The target is the putative tail tubular protein A.

Target sequence: MQLLEAINISLRAIGESEVVSESTSNPTAGIIKSAITQHRRSLLATGWWFNTVEQTITPTADYRITPPSNALAIYGITGNKLAVRDGWLYDLINQSNRFTEATYIKAFIDYDFEDLPEYAAQYIANRVAAETYRNDIGVDSNFQSLTSDSEECYSLLFREHARNQSRSTVQSRRFRKVNSARFV

Starting binder sequence: DFEDALKRFKRKLRDFADDVEDVDDDIDEDWLRNSFEQLFDMFADRLYGDDDARKRLRSIFESFIRAFFENQ

Structure prediction before any mutation:
Amino acid sequence: MQLLEAINISLRAIGESEVVSESTSNPTAGIIKSAITQHRRSLLATGWWFNTVEQTITPTADYRITPPSNALAIYGITGNKLAVRDGWLYDLINQSNRFTEATYIKAFIDYDFEDLPEYAAQYIANRVAAETYRNDIGVDSNFQSLTSDSEECYSLLFREHARNQSRSTVQSRRFRKVNSARFV
Amino acid sequence: DFEDALKRFKRKLRDFADDVEDVDDDIDEDWLRNSFEQLFDMFADRLYGDDDARKRLRSIFESFIRAFFENQ
Repeated sequence: MQLLEAINISLRAIGESEVVSESTSNPTAGIIKSAITQHRRSLLATGWWFNTVEQTITPTADYRITPPSNALAIYGITGNKLAVRDGWLYDLINQSNRFTEATYIKAFIDYDFEDLPEYAAQYIANRVAAETYRNDIGVDSNFQSLTSDSEECYSLLFREHARNQSRSTVQSRRFRKVNSARFV
Repeated sequence: DFEDALKRFKRKLRDFADDVEDVDDDIDEDWLRNSFEQLFDMFADRLYGDDDARKRLRSIFESFIRAFFENQ
């Protein structure tokens, strides 16, 4: 989905004229673009199959590691505890930004809106449209419909993620049962 | 309607649980908790301005979370 399309979904939801460029000076479109950015970063920060990168990084000659430039979150995989301080990877256990060994990390990468899977883009667009509608008009049946659309997109994205985590038909872990009698 | 939203929320929680039923042990528990919280937040938004309804929704959510993760 193009960013312009997502902006215009929100503008149409509140009965405003569409814009012809994502670089518009329209103040309402500016608020919508900011909301799209906020929801995109929030979604990506939780980590999904499409934005999770695992890699081994070898320290430079001065024993420091530059983290991935577009990482929203970084984790040590091998029991190490990592943070970013002053632009360098930092070992919280050893309290140092110097590394003498290769370090294995997992990072959640921030992607542009146009690079997202379609259900992620649709979720963000519909969530922002619902938020824009609530802020401008209020909570009514149209708001309920917009919120329902975003919920369906999130459900489809969640399912796609679960399918991407399922690697084999030979062995699958059963999740802990939810007693359906408690929820029916 | 509030009761309608609760019924739909319970159904969505069950649908999410079913989607992960056959998934490998690699699904991170913290990831699942956060994803369930996101679903809760979207339903809580439908109840904007009704604090009592939102508290009931939270109670249902917390019961689901305990049932989902404690029956290991």

All structures and binding effects described here are computed, and none has been measured.

## Design 1: V20F and A67V

What happens when the starting binder takes larger side chains in helices 1 and 3, with V20F and A67V?

Result: The swaps are predicted to destabilize the complex greatly, so the starting binder remains the current lead. Binder Phe20 keeps valine's contacts with target Phe158 and Phe175 and adds Ala162, while Val67 rests against target Val178. However, binder Ile27 leaves target Gln165, and binder Arg46 loosens its hold on target Gln144 and Thr147. The added bulk may disturb the wider fit.

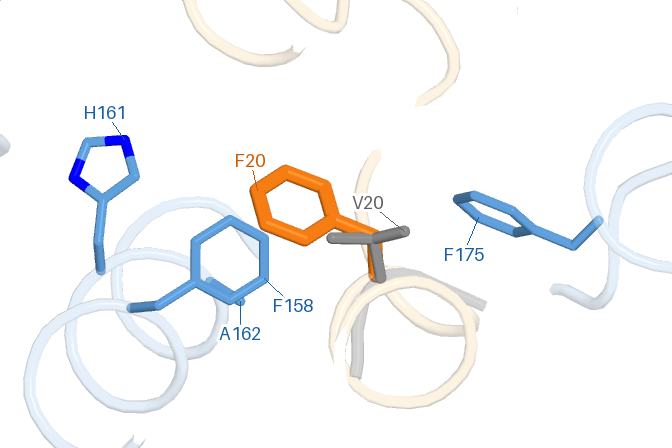
V20F beside target Phe158, His161, Ala162 and Phe175, with the old side chain gray, the new one orange and target residues blue. In every panel, a dashed line is a polar contact in that particular model; some don't hold up in repeat predictions, and the text doesn't count them.

## Design 2: E21Y and Q72E

How does the binder respond to E21Y in helix 1 and Q72E at its C-terminus?

Result: Predicted stability is essentially unchanged, and neither swap is kept. Neither original residue has a steady target contact. Binder Tyr21 reaches target Arg176 without evident benefit, and Glu72 finds no partner.

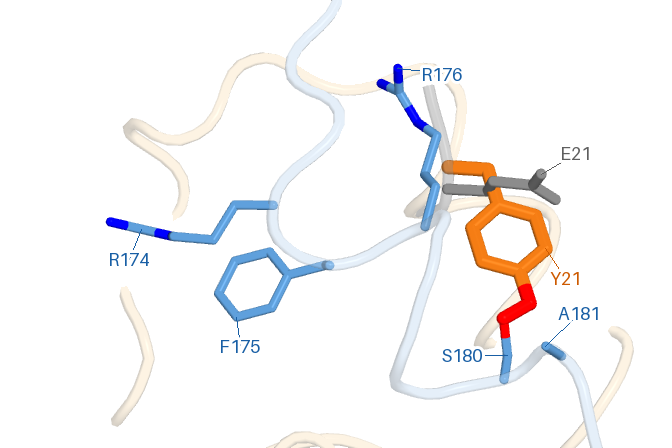
E21Y with target Arg174, Phe175, Arg176, Ser180 and Ala181.

## Design 3: D18N and M42F

What comes of pairing D18N in helix 1 with M42F in helix 2?

Result: This pair is expected to hurt and is dropped. Binder position 18 stays clear of the target. Binder Met42 lies against target Tyr123, Arg127, Glu151 and Tyr154; phenylalanine gives up Arg127 and adds Thr147 and Ser150. Binder Arg8 also loses its bonds to target Ser148 and Glu151. A rigid ring may fit this site less well than flexible methionine.

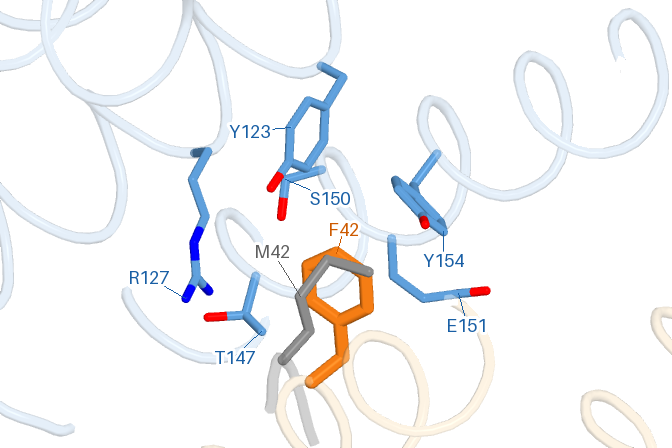
M42F among target Tyr123, Arg127, Thr147, Ser150, Glu151 and Tyr154.

## Design 4: R8L and E21L

What if R8L and E21L replace charged residues in helix 1 with leucine?

Result: The design is predicted to destabilize the complex, so the current lead stands. Binder Arg8 hydrogen-bonds to target Ser148 and forms a salt bridge with Glu151, whereas Leu8 makes no lasting contact. Binder Leu21 settles against target Arg176 and Val178, but that probably cannot repay the loss of a positive charge facing an acidic patch.

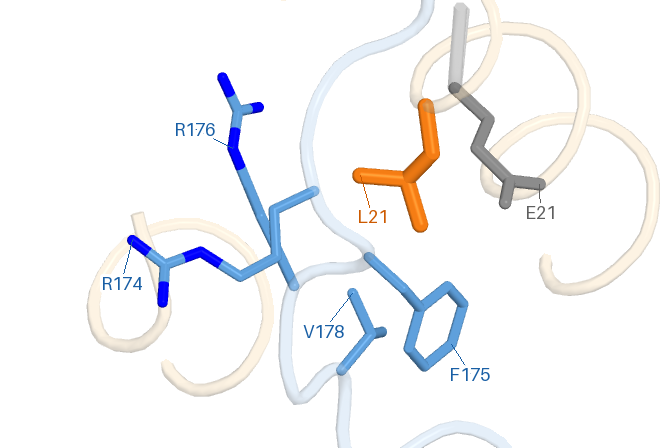
E21L near target Arg174, Phe175, Arg176 and Val178.

## Design 5: D45Y and Q72K

How do D45Y in helix 2 and Q72K at the chain's end fare?

Result: They are expected to hurt badly and are discarded. Binder Asp45 forms salt bridges with target Arg127 and Arg134. Tyr45 instead lies against those arginines, Glu131 and Phe143, and hydrogen-bonds to Arg134. The binder shifts, and its Arg8 loses target Ser148 and Glu151. With binder Lys72 making no steady contact, accommodating the large ring is the likelier problem.

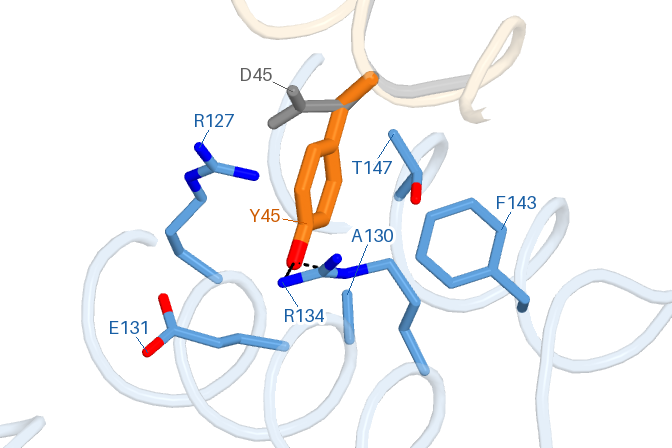
D45Y with target Arg127, Ala130, Glu131, Arg134, Phe143 and Thr147.

## Design 6: F43Y and Q72L

What is the effect of adding a hydroxyl in helix 2 with F43Y, together with Q72L at the tail?

Result: The pair is expected neither to help nor to hurt, and the current lead stays. Binder Tyr43 leans on target Glu151 just as phenylalanine does. Binder Leu72 picks up target Arg174, while binder Arg8, Lys12 and Arg46 give up hydrogen bonds. The gains and losses may cancel.

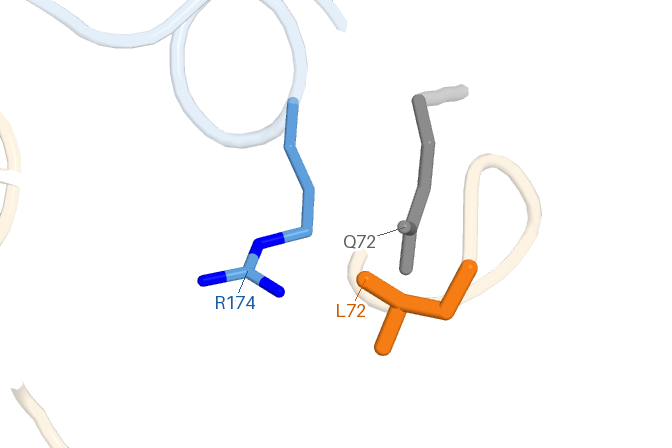
Q72L near target Arg174, with the old binder laid onto the new pose.

## Design 7: M42K and R46N

What follows from M42K and R46N, a turn apart on helix 2?

Result: A large destabilization is predicted, and both swaps are dropped. The binder can no longer be placed reliably, so its new contacts are unknown. Lys42 would bring a charge into methionine's site by the target's tyrosines and Arg127. Asn46 lacks the reach and charge that link binder Arg46 to target Gln144, Thr147 and Glu151. Either swap could contribute.

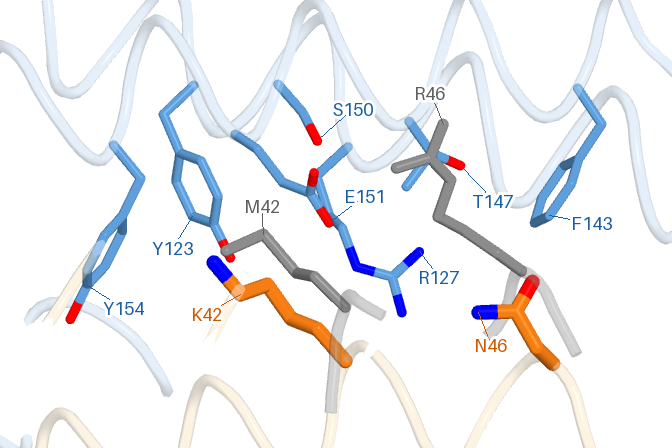
M42K and R46N with target Tyr123, Arg127, Phe143, Thr147, Ser150, Glu151 and Tyr154.

## Design 8: E21P and Q72N

Does it matter if E21P puts proline in helix 1 while Q72N shortens the last side chain?

Result: These swaps are expected to hurt severely and are not kept. Binder Pro21 only grazes target Ala162 and Ser166, and Asn72 has no partner. The binder moves, separating its Arg8 from target Ser148 and Glu151, and its Val23 from target Ala162. Proline cannot donate a backbone hydrogen bond, so it plausibly distorts the helix.

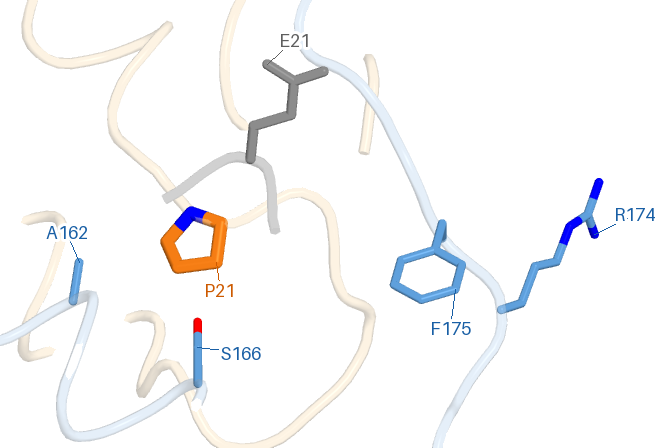
E21P near target Ala162, Ser166, Arg174 and Phe175.

## Design 9: D18N and F43M

How does D18N fare alongside F43M in helix 2?

Result: No real change in stability is predicted, so the current lead is retained. Binder Asn18 remains off the interface, and Met43 takes over phenylalanine's contact with target Glu151. Position 43 apparently needs no ring. The tolerance of D18N here also points toward M42F as the liability in design 3.

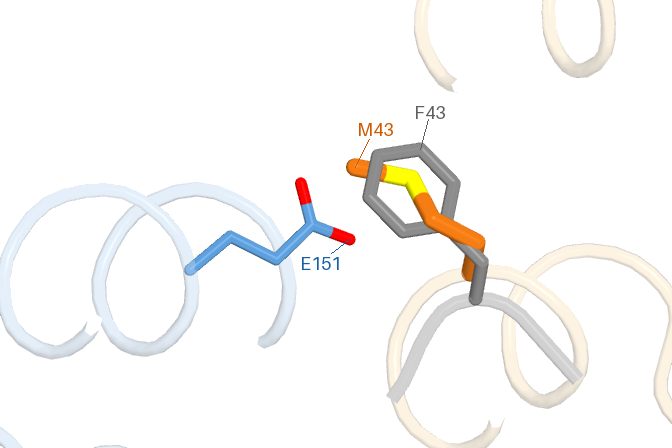
F43M beside target Glu151.

## Design 10: K10Y and F68N

What do K10Y in helix 1 and F68N in helix 3 do together?

Result: They are predicted to destabilize the complex and are left behind. Binder Lys10 rests on target Phe183, which Tyr10 merely brushes. Binder Phe68 covers target Phe175 and Val178, while the small, polar Asn68 holds neither. Both swaps reduce contact with the target's hydrophobic C-terminal residues, a likely source of the loss.

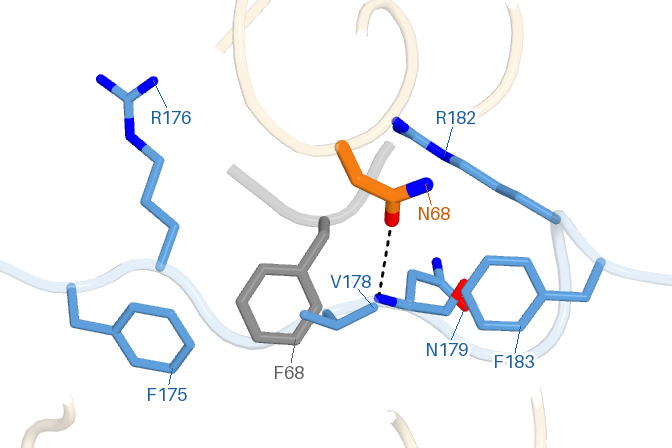
F68N with target Phe175, Arg176, Val178, Asn179, Arg182 and Phe183.

## Design 11: D45V and R46E

What if D45V removes a charge in helix 2 and R46E reverses its neighbor's?

Result: The predicted effect is about neutral, and neither swap is adopted. Binder Val45 trades salt bridges with target Arg127 and Arg134 for contact with Phe143. Binder Glu46 still touches target Gln144 and Thr147, but sits near the like charge of Glu151. The contacts do not explain this tolerance. It suggests that lost salt bridges alone do not account for designs 5 and 7.

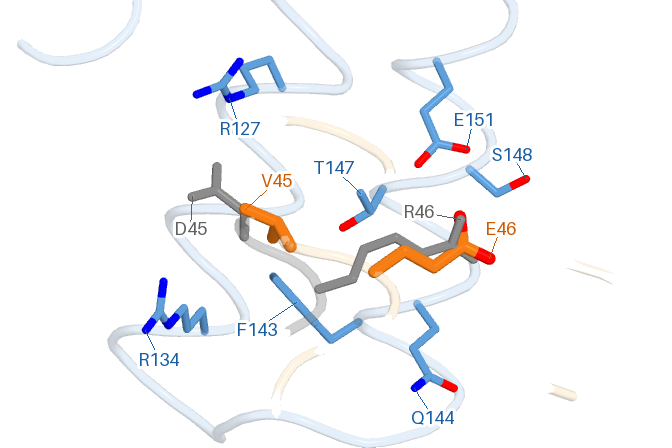
R46E and D45V with target Arg127, Arg134, Phe143, Gln144, Thr147, Ser148 and Glu151.

## Design 12: K12I and F16M

How does the target-facing side of helix 1 take K12I and F16M?

Result: The swaps are expected to help, and this design becomes the current lead. Binder Ile12 gives up lysine's salt bridge with target Glu152 and hydrogen bond to Ser155. Binder Met16 keeps target Phe158 but releases Tyr154 and Ser155. Meanwhile, binder Arg11 pairs with target Glu152, and binder Arg8 bonds to the backbone of target Ser148. The new side chains may let the helix seat better, though neither can be credited alone.

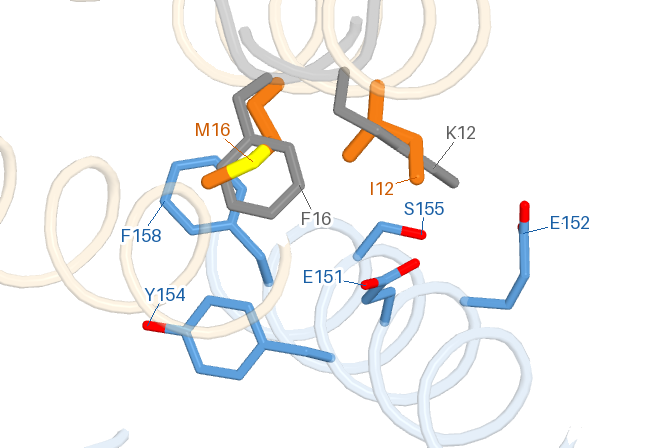
F16M and K12I with target Glu151, Glu152, Tyr154, Ser155 and Phe158.

## Design 13: N34R and Q38F

What happens when helix 2 receives N34R and Q38F?

Result: Together they are predicted to stabilize the complex, and both join the current lead. Binder Asn34 has no steady partner, but Arg34 reaches the backbone of target Thr46 with a hydrogen bond. Binder Phe38 exchanges glutamine's hydrogen bond to target Tyr123 for packing against Leu43, Tyr123 and Tyr154, a hydrophobic patch that should suit a ring. Binder Asp28 also gains a salt bridge with target Lys106.

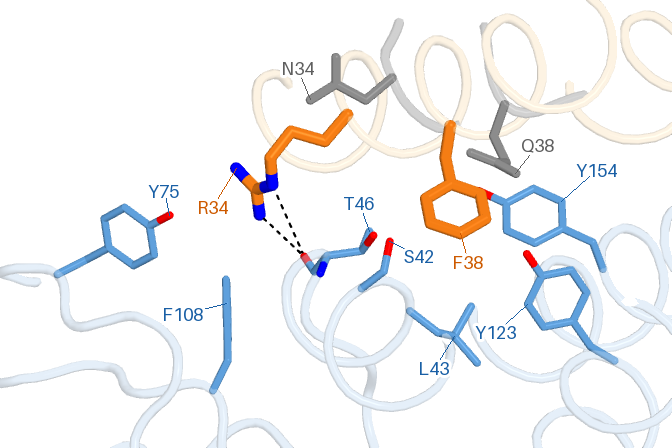
Q38F and N34R with target Ser42, Leu43, Thr46, Tyr75, Phe108, Tyr123 and Tyr154.

## Design 14: R8Y and F68L

How does the current lead respond to R8Y in helix 1 and F68L in helix 3?

Result: The pair is expected to hurt considerably and is dropped. Binder Tyr8 hydrogen-bonds to target Ser148 and Glu152 but cannot reproduce arginine's salt bridges with Glu151 and Glu152. Binder Leu68 still touches target Phe175, while binder Asp28 loses target Lys106. As in design 4, the missing charge at position 8 is a plausible cause, though the smaller residue at 68 may contribute.

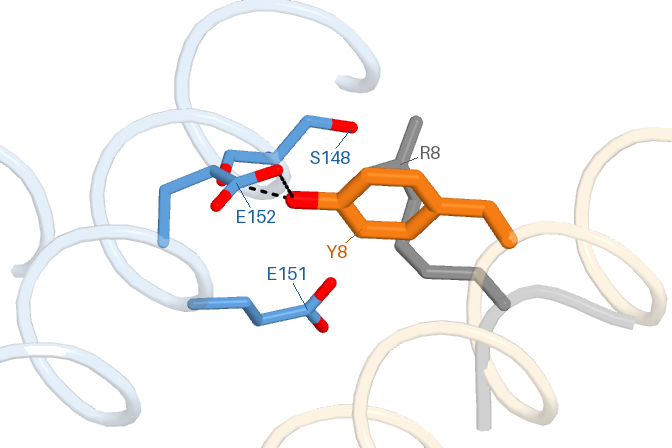
R8Y beside target Ser148, Glu151 and Glu152.

## Design 15: D19L and D24G

What comes of replacing aspartates in helix 1 and the following loop, with D19L and D24G?

Result: Strong destabilization is predicted, so the current lead holds. Binder Leu19 keeps target Phe158 and Arg159 and adds Ala162, but forfeits the salt bridge with Arg159. Gly24 loses aspartate's faint target contacts and may make the loop floppier. The binder shifts, breaking the links from its Asp28 to target Lys106 and its Asp45 to target Arg134.

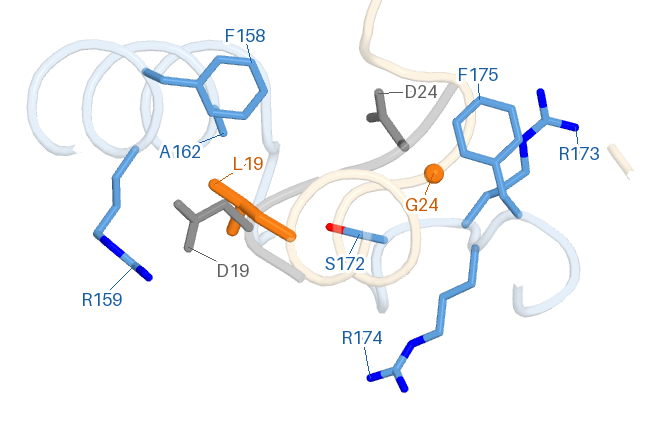
D19L and D24G with target Phe158, Arg159, Ala162, Ser172, Arg173, Arg174 and Phe175.

## Design 16: D22E and W31F

What is the effect of D22E at the end of helix 1 with W31F in helix 2?

Result: This combination is expected to help and becomes the current lead. Binder Glu22, like aspartate, only skims the target. Binder Phe31 loses tryptophan's hydrogen bond to the backbone of target Gly47 but nestles against Thr46, Gly47, Trp48, Phe158 and His161. Binder Arg34 now also lies against target Thr46. The smaller ring may fit more snugly, although D22E could share the credit.

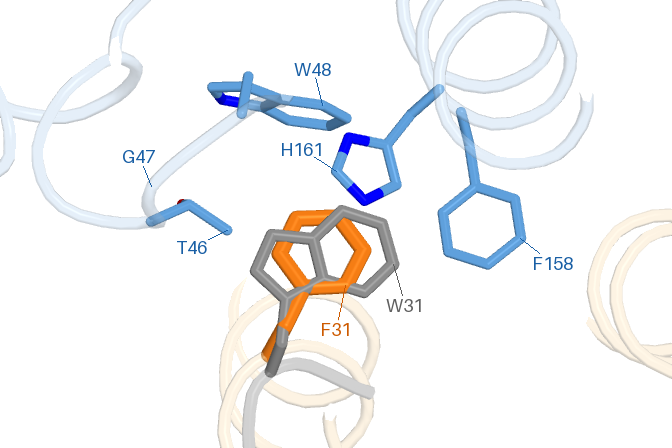
W31F among target Thr46, Gly47, Trp48, Phe158 and His161.

## Design 17: D19L and I27V

How does D19L fare when paired with I27V in the loop before helix 2?

Result: The swaps are predicted to destabilize the complex, and neither is kept. Binder Leu19 again gains target Ala162 at the cost of the Arg159 salt bridge. The shorter Val27 retains target Ala162 but loses Gln165. Both designs containing D19L suffer, which suggests the charge matters, though the swap is never tested alone.

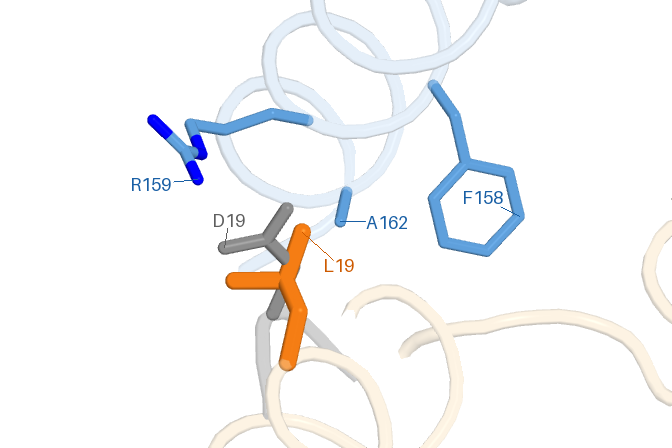
D19L beside target Phe158, Arg159 and Ala162.

## What the target wants

Design 16 is the best overall. It carries K12I, F16M, D22E, W31F, N34R and Q38F, and is predicted to form a much more stable complex than the starting binder.

Final binder sequence: DFEDALKRFKRILRDMADDVEEVDDDIDEDFLRRSFEFLFDMFADRLYGDDDARKRLRSIFESFIRAFFENQ

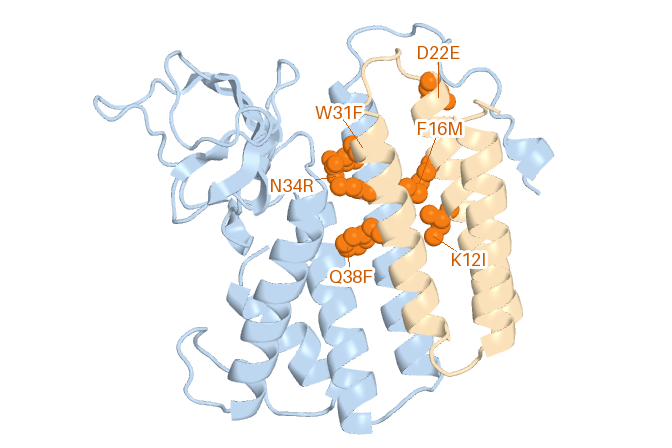
The whole final complex, with the target pale blue, the binder pale orange and side chains that differ from the start as orange spheres.

The predictions favor a hydrophobic center fitted to the target's aromatic residues. Binder Met16, Val20, Phe31 and Leu32 surround target Phe158, with Phe31 also meeting Trp48 and His161. Binder Phe38 and the flexible Met42 cover target Tyr123 and Tyr154. At the edge, binder Ile27 meets target Ala162 and Gln165, and position 68 appears best left as phenylalanine.

Around this center, the predictions favor complementary charges: binder Arg8 and Arg11 at the acidic patch of target Glu151 and Glu152, binder Asp19 at target Arg159, and binder Asp28 at target Lys106. A long hydrogen-bond donor at binder position 34 reaches the backbone of target Thr46. Binder positions 18, 43 and 72 appear tolerant, and the charges at 45 and 46 look replaceable in at least one combination.

Because the swaps come in pairs, the cautions are inferences. The predictions argue against aromatic rings at binder positions 20, 42 and 45, lysine at 42, proline at 21, glycine at 24, and removing the charge at 8 or 19.